# Side-chain recognition between a nanobody and a CcdB family protein

The target is a CcdB family protein from Sphingomonas sp.

Target sequence: MAQFDAVKLRSGEFVVVLQSDLVDYLPTRLVAPLVPIDEAPSKVDRLNPIVTIDGRQYLIAVHLAATVPARQIGPTEMMLRDYDFMIKAALDILISGF

Starting nanobody, numbered sequentially: QVQLVESGGGLVQAGGSLRLSCAASGFTLSIDQIRWYRQAPGKEREWVAAIIIVTGFTYYADSVKGRFTISRDNAKNTVYLQMNSLKPEDTAVYYCNVVLVGRRRSSQHYWGQGTQVTVSA

Predicted starting complex, target first:
């Protein structure tokens, strides 16, 4: 499991890991939900970027970021590090406004 | 057969402008992103800019924000990097990078051969 991996939680939720690998010794992980685009609000913006996983589009709901216990993290389904600049820009909007 | 051809590099004085082109052809899989990277002598390759195909949104490294603009011409299947207010620090080989929609655990990348940009003081 690495930063920006898409994983399923043991409870079934699909999430992307936001937690930096430098602090992966912590017992928790900061994550954001991956919501299929056909189940998401209609507006696409920079706060909630779109990624594609196995041909299906998902919105990263950055505003719904939350912590989960590290033991809830399942195996990596997709590495989303190719979207790191998008995800960081979304976090910057949420945290800093720019 | 996949091809990425960069062009538009050259020698320019500080404060000048250049426009790089990346012509992409032969892709049978969906393109997710097109990016520009650069590598100066003795330095690691660094990301410069990206355009997300499905949204058209553009993103830039802090060092080039406000000076560089990435754009796409769908009719010509070409991506551009307009570089304004060039500085000697922008001297590098510039590479076009195509990222395909991920099919398994990761995305596939394709790289061009690069085009030299030299900015004299």
């Amino acid at each position: 499991m690495a930063q920006f991996d898409a994983v399923k939680l043991r409870s079934g939720e699909f999430v992307v890991v936001l937690q930096s690998d430098l602090v992966d010794y912590l017992p928790t992980r900061l994550v954001a939900p991956l919501v299929p685009i056909d189940e998401a609000p209609s507006k696409v913006d920079r706060l909630n970027p779109i990624v594609t996983i196995d041909g299906r589009q998902y919105l990263i709901a950055v505003h719904l970021a939350a912590t989960v216990p590290a033991r809830q993290i399942g195996p990596t389904e997709m590495m989303l590090r190719d979207y790191d600049f998008m995800i960081k820009a979304a976090l910057d909007i949420l945290i800093s406004g720019f | 057969q996949v091809q990425l051809v960069e062009s538009g590099g050259g020698l320019v004085q500080a404060g000048g402008s250049l426009r790089l082109s990346c012509a992409a052809s032969g892709f049978t899989l969906s393109i997710d992103q097109i990016r520009w990277y650069r590598q100066a002598p003795g330095k690691e390759r660094e990301w410069v800019a990206a355009i997300i195909i499905v949204t058209g949104f553009t993103y830039y490294a802090d060092s080039v924000k406000g000076r560089f603009t990435i754009s796409r011409d769908n009719a010509k299947n070409t991506v551009y990097l307009q570089m304004n207010s060039l500085k000697p620090e922008d001297t590098a080989v510039y590479y076009c990078n195509v990222v395909l929609v991920g099919r398994r655990r990761s995305s596939q990348h394709y790289w061009g051969q690069g085009t030299q940009v030299t900015v004299s003081a």

Every structure and effect on binding described here is a computed estimate, presumably reasonable but never measured.

(1) If p.Ala50Tyr is introduced into the starting binder, binding is predicted to weaken greatly. Ala50 in CDR2 lies against the target's helical Phe85, and with tyrosine there the binder cannot be placed reliably. A space that suits a methyl group probably has no room for a phenol ring. The starting design remains the baseline.

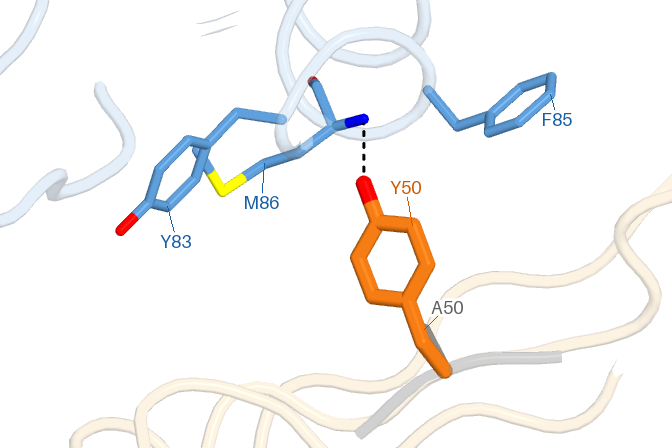
The p.Ala50Tyr swap, with the old side chain in gray, the new one in orange and target Tyr83, Phe85 and Met86 in blue. Only one of the repeated predictions is pictured each time, with dashes for its possible hydrogen bonds; the text counts only contacts that most of the models share.

(2) Modelling says p.Phe57Glu + p.Val99Arg greatly weakens the interface. Phe57 in CDR2 covers the target's Val44, Asp45 and Arg46, while Val99 in CDR3 grazes its Asp82. The variant has no dependable binding geometry. Each swap puts a charge in place of a nonpolar group, which may be costly to bury, but their effects cannot be separated.

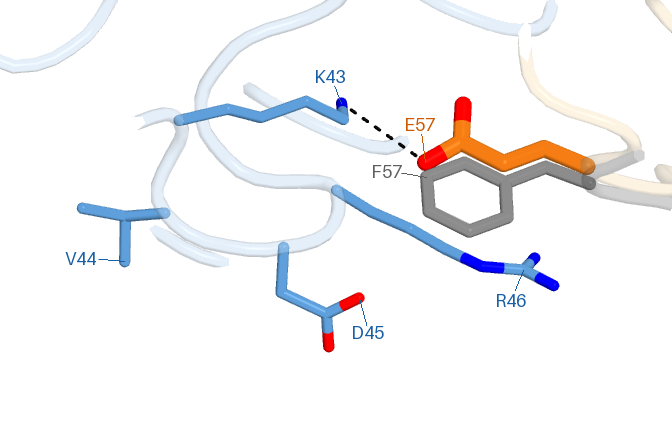
The p.Phe57Glu swap beside target Lys43, Val44, Asp45 and Arg46.

(3) Benchmarked against the baseline, the p.Phe57Tyr + p.Tyr59Ser variant ranks far lower for predicted binding, and its placement is uncertain. Binder position 57 keeps its ring and gains a hydroxyl. Position 59 loses the ring that rests on the target's helix at Phe85, Met86 and Ala89. That lost nonpolar cover is a plausible cause, though neither swap is tested alone.

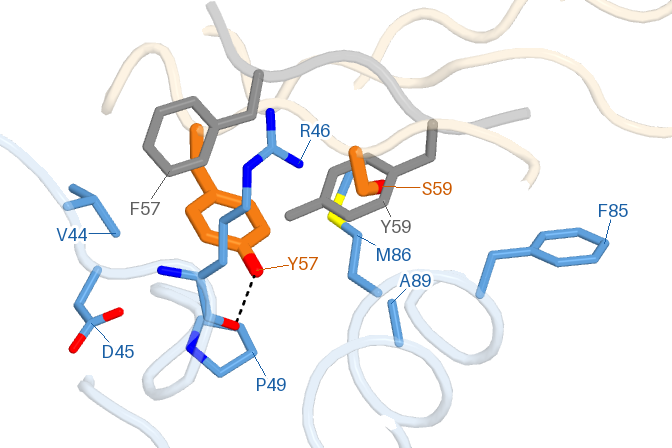
The p.Phe57Tyr + p.Tyr59Ser swaps with target Val44, Arg46, Phe85, Met86 and Ala89.

(4) With p.Ser107Tyr in the binder, binding is expected to improve. Ser107 in CDR3 only brushes the target's Met78 and Asp82. Tyrosine settles against target Met78, Leu80, Asp82 and Tyr83 and hydrogen-bonds to the backbone of Thr52. Its ring appears to fill space that serine leaves open while carrying a hydroxyl to a more distant partner. This variant becomes the baseline.

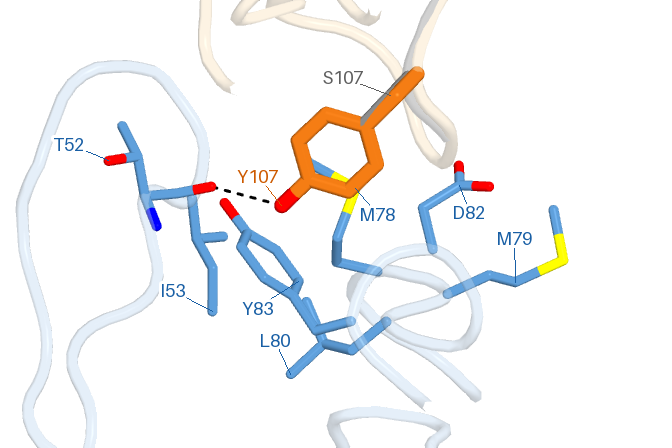
The p.Ser107Tyr swap among target Thr52, Met78, Leu80, Asp82 and Tyr83.

(5) In the model, p.Tyr59Leu + p.Arg105Ser severely weakens the interface. In the baseline, Tyr59 covers the target's helix, and Arg105 in CDR3 hydrogen-bonds to the backbone of target Thr76 and pairs main chain to main chain with Met79. No trustworthy complex emerges for the variant. Leucine may cover the helix less well, and serine lacks arginine's reach, so either could contribute.

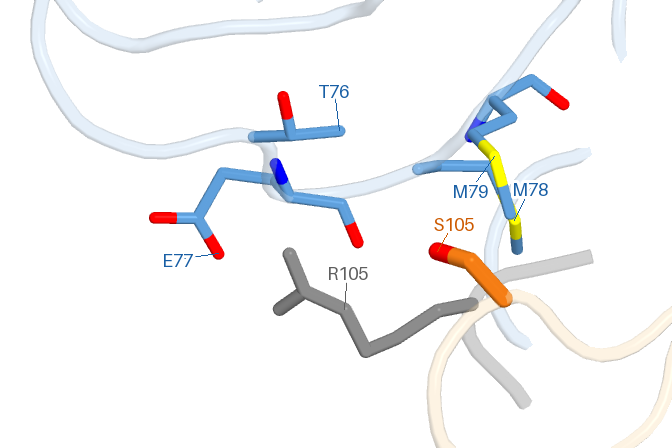
The p.Arg105Ser swap, overlaid on the earlier design's pose, near target Thr76 to Met79.

(6) Compared with the baseline, p.Ser30Pro + p.Phe57Met ranks higher for predicted binding. Position 30 in CDR1 has no lasting target contact before or after. Met57 keeps contact with target Val44 and Arg46 but gives up Asp45, and the binder's Val54 now meets target Gln57. Flexible methionine may fit the target's loop better, or proline may steady CDR1. Both swaps are carried forward.

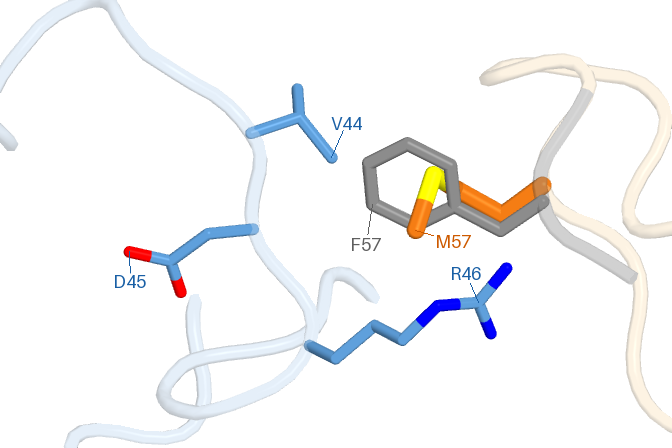
The p.Phe57Met swap beside target Val44, Asp45 and Arg46.

(7) If the binder takes on p.Arg35Asn + p.Thr55Ala, predicted binding falls sharply. Arg35 in CDR1 forms a salt bridge with target Asp82 and hydrogen-bonds to its backbone, while Thr55 in CDR2 touches target Val44 and Ile50. The new contacts cannot be read with confidence. Short, neutral asparagine cannot supply the salt bridge, and alanine offers less surface, so both losses may matter.

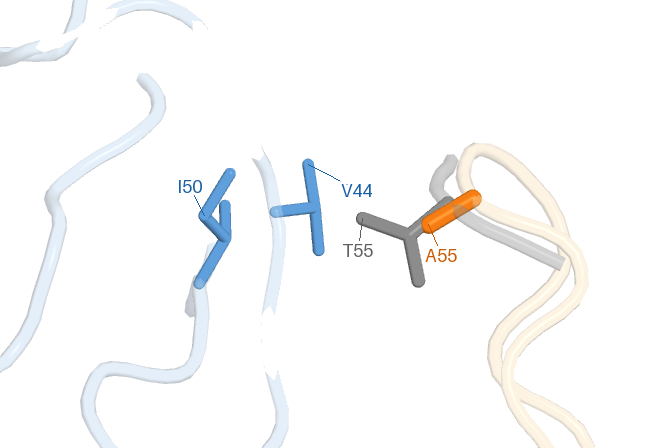
The p.Thr55Ala swap, overlaid on the earlier design's pose, with target Val44 and Ile50.

(8) The prediction for p.Asp32Val + p.Arg105Gly is a much weaker interface, with no well-defined arrangement of the partners. Asp32 in CDR1 touches and hydrogen-bonds to target Tyr83, a bond that valine's side chain cannot make. Glycine could in principle keep Arg105's main-chain bond to target Met79, but it may loosen CDR3.

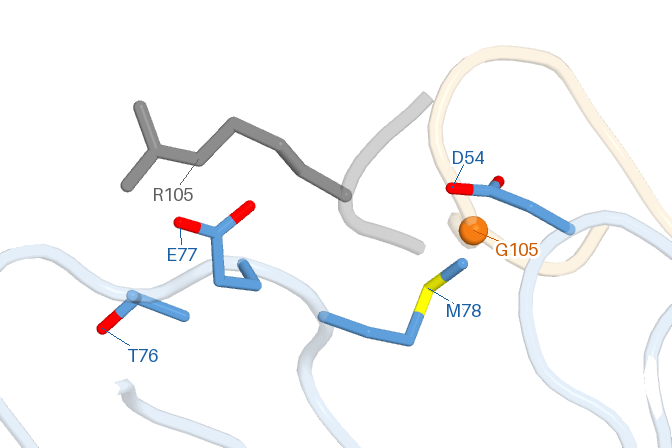
The p.Arg105Gly swap, overlaid on the earlier design's pose, near target Asp54, Thr76, Glu77 and Met78.

(9) Set against the baseline, p.Arg105Glu + p.His109Asn ranks lower for computed binding. Glu105 retains the main-chain bond to target Met79. Asn109 in CDR3 retains a hydrogen bond to target Asp82 but loses histidine's packing there. Binder Val99 gains contact with that aspartate, while binder Gln33, Val54 and Thr55 part from target Tyr83, Gln57 and Val44, respectively. Repulsion between the new glutamate and the target's nearby Glu77 is one possible explanation.

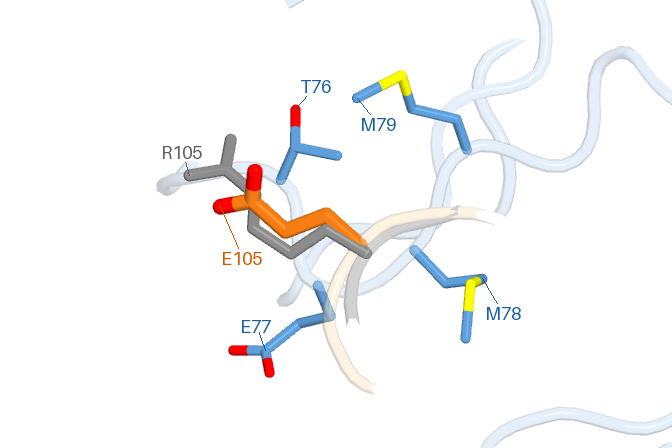
The p.Arg105Glu swap alongside target Thr76, Glu77, Met78 and Met79.

(10) Introducing p.Ile52Trp + p.Arg105Gly is expected to weaken binding greatly. Ile52 in CDR2 nestles among the target's Tyr83, Phe85 and Met86, where tryptophan is probably too bulky. However, the variant yields no reliable complex, and it shares the glycine swap with variant 8, so crowding cannot be singled out as the cause.

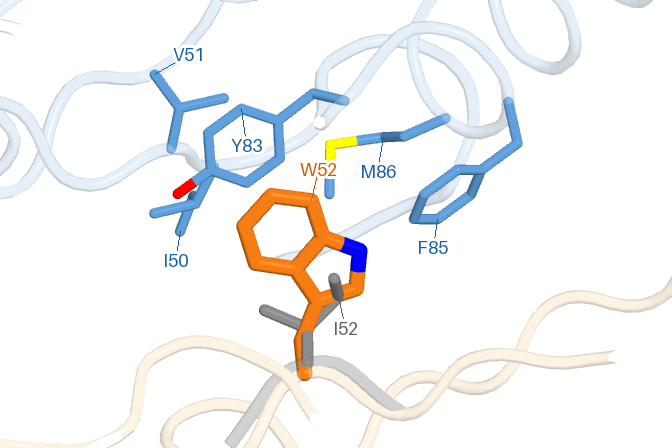
The p.Ile52Trp swap, overlaid on the earlier design's pose, among target Ile50, Tyr83, Phe85 and Met86.

(11) Modelling says p.Val101Pro + p.His109Asn strengthens the interface. Pro101 in CDR3 gives up valine's contact with target Thr52, and Asn109 again keeps only the hydrogen bond to target Asp82, so the local contacts do not explain the gain. Elsewhere, binder Arg35, Val99 and Arg105 gain contacts with target Phe85, Asp82 and Glu77, respectively, while binder Asp32 eases away from target Tyr83. Proline may favor a better loop shape, although it is not tested alone. Both swaps enter the baseline.

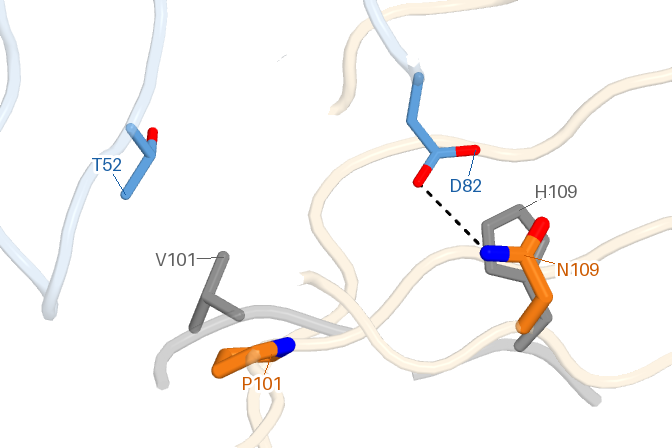
The p.Val101Pro + p.His109Asn swaps with target Thr52 and Asp82.

(12) Benchmarked against this baseline, p.Tyr107Leu ranks lower for predicted binding. Leucine still touches target Asp82 and Tyr83, but loses Met78, Leu80 and the hydrogen bond to the Thr52 backbone. Binder Asp32 regains target Tyr83, and binder Val54 leaves target Gln57. Nonpolar bulk alone seems unable to replace tyrosine's reach and hydroxyl, and Tyr107 stays.

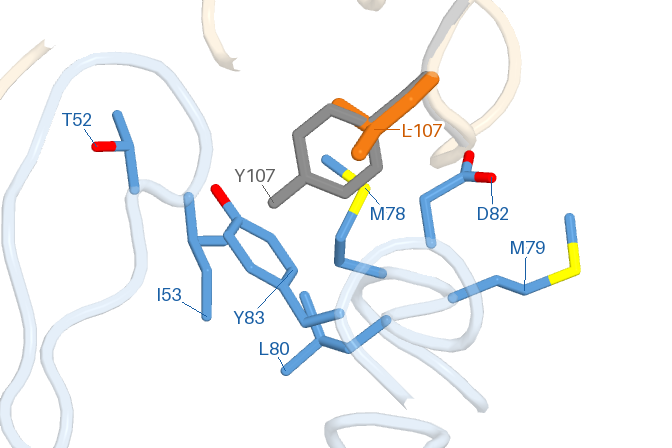
The p.Tyr107Leu swap among target Thr52, Met78, Leu80, Asp82 and Tyr83.

(13) If p.Tyr59Phe + p.Tyr107Arg is introduced, modelled binding becomes far weaker. Phe59 preserves the contacts with target Phe85, Met86 and Ala89. Arg107 forms a salt bridge with target Asp82 but abandons tyrosine's other partners, and binder Gln33, Arg35 and Val54 also lose packing. The salt bridge appears to be poor compensation for the ring, though the missing hydroxyl at binder position 59 may also count.

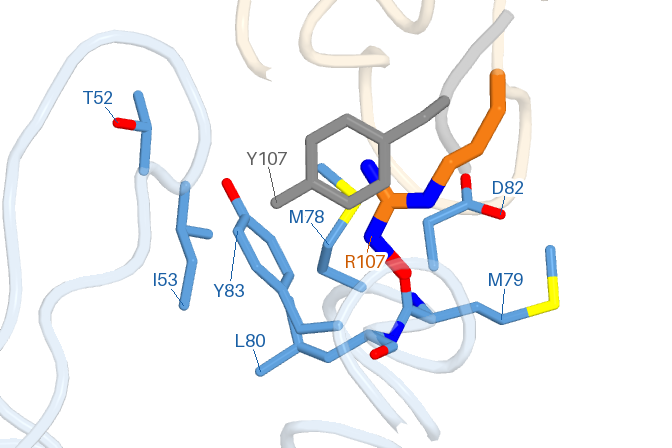
The p.Tyr107Arg swap with target Thr52, Met78, Leu80, Asp82 and Tyr83.

(14) According to the model, p.Thr58Pro + p.Tyr107Asp greatly weakens the interface. Pro58 in CDR2 keeps threonine's backbone hydrogen bond to target Arg46. Asp107 loses tyrosine's packing and hydrogen bond and merely skims target Asp82, a like charge. Binder Gln33 and Ile52 also lose target Tyr83, although binder Asp32 regains it. The contacts point toward position 107, but strain from proline is not excluded.

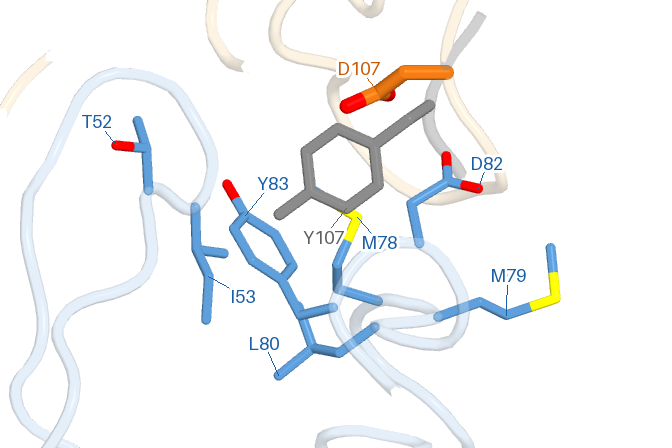
The p.Tyr107Asp swap near target Thr52, Met78, Leu80, Asp82 and Tyr83.

(15) Relative to the baseline, p.Val99Phe + p.Ser106Ile ranks far lower for computed binding, and the binder's position is unresolved. Val99 sits against target Asp82, whereas Ser106 in CDR3 scarcely reaches target Met78 and Met79. Phenylalanine might crowd the polar bonds around that aspartate, or branched isoleucine might distort the binder's loop.

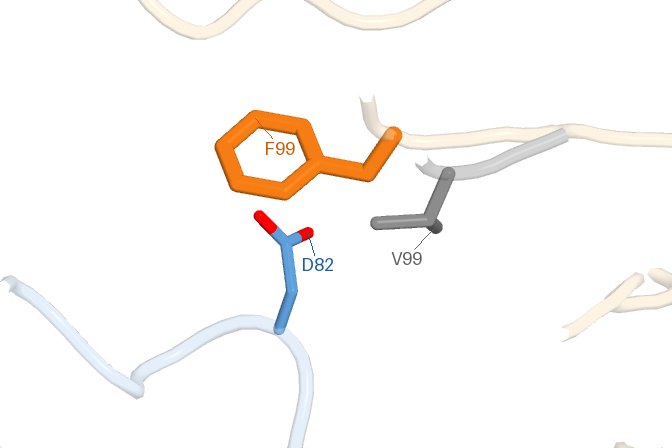
The p.Val99Phe swap, overlaid on the earlier design's pose, beside target Asp82.

(16) With p.Gln33Val + p.Ile52Leu, binding is predicted to weaken. Val33 in CDR1 still touches target Tyr83 and Phe85 but lacks glutamine's hydrogen bond to the Asp82 backbone. Leu52 holds target Phe85 and Met86 but loses Tyr83, which binder Asp32 and Val99 now contact. Nearby, binder Val54 and Thr55 lose their packing. Both the missing bond and the shifted branch point may contribute.

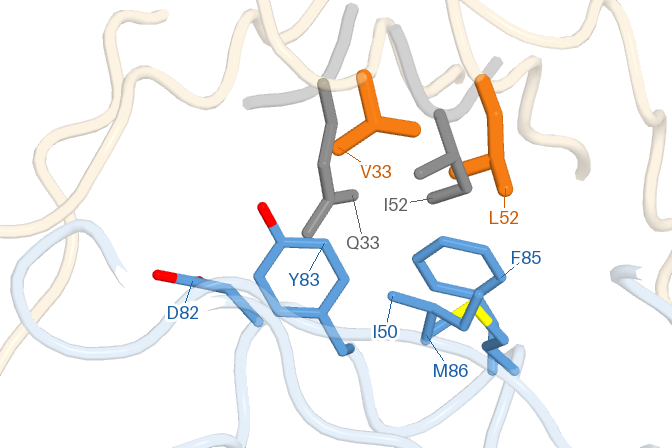
The p.Gln33Val + p.Ile52Leu swaps with target Ile50, Asp82, Tyr83, Phe85 and Met86.

(17) Modelling says p.Asp32Gln weakens the interface severely. The baseline's Asp32 makes only glancing contact with target Thr52 and Tyr83, yet with glutamine no credible complex is found. Such light contacts do not explain so large an effect. Aspartate's charge or short length may help to organize the binder's loops.

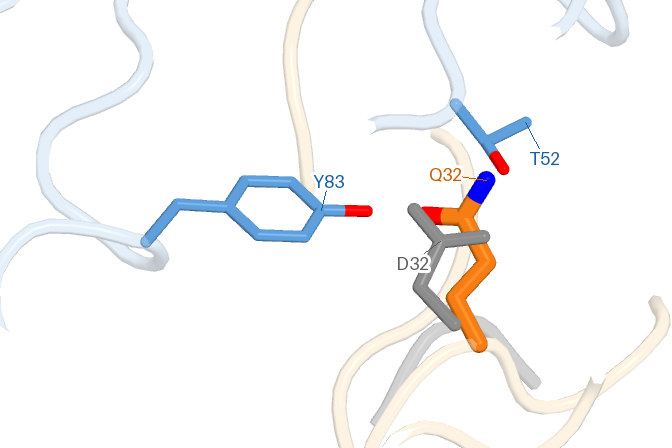
The p.Asp32Gln swap, overlaid on the earlier design's pose, near target Thr52 and Tyr83.

The best design overall is variant 11, which carries p.Ser30Pro + p.Phe57Met + p.Val101Pro + p.Ser107Tyr + p.His109Asn. It ranks far above the starting nanobody for predicted binding, and its interface is modelled with confidence.

Final sequence: QVQLVESGGGLVQAGGSLRLSCAASGFTLPIDQIRWYRQAPGKEREWVAAIIIVTGMTYYADSVKGRFTISRDNAKNTVYLQMNSLKPEDTAVYYCNVVLPGRRRSYQNYWGQGTQVTVSA

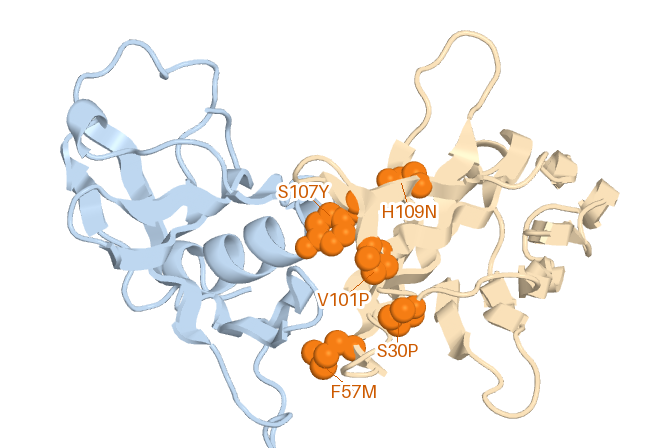
The final complex, with the target in pale blue, the binder in pale orange and side chains that differ from the start as orange spheres.

Against this target, the predictions favor a close nonpolar fit over the helix bearing Phe85, Met86 and Ala89. The binder supplies it with Trp47, a small Ala50, a branched Ile52 and an aromatic Tyr59. The target's loop residue Asp82 is best met by hydrogen-bond donors and a positive charge, from binder Gln33, Arg35 and Asn109, with a compact Val99 alongside. At binder position 107, tyrosine leads every alternative tried, apparently because it combines broad packing with a bond to the target's Thr52 backbone.

Around this core, the predictions favor binder Met57 against target Val44 and Arg46, binder Arg105 along the target strand at Glu77 and Met79, and aspartate at binder position 32. The binder's Met57, Asn109 and prolines at 30 and 101 are supported only as members of paired swaps. The changes to avoid, many likewise judged in pairs, are large rings at binder positions 50, 52 and 99, loss of the rings at 59 and 107, acidic side chains at 57, 105 and 107, and removal of the polar groups that hold the target's Asp82.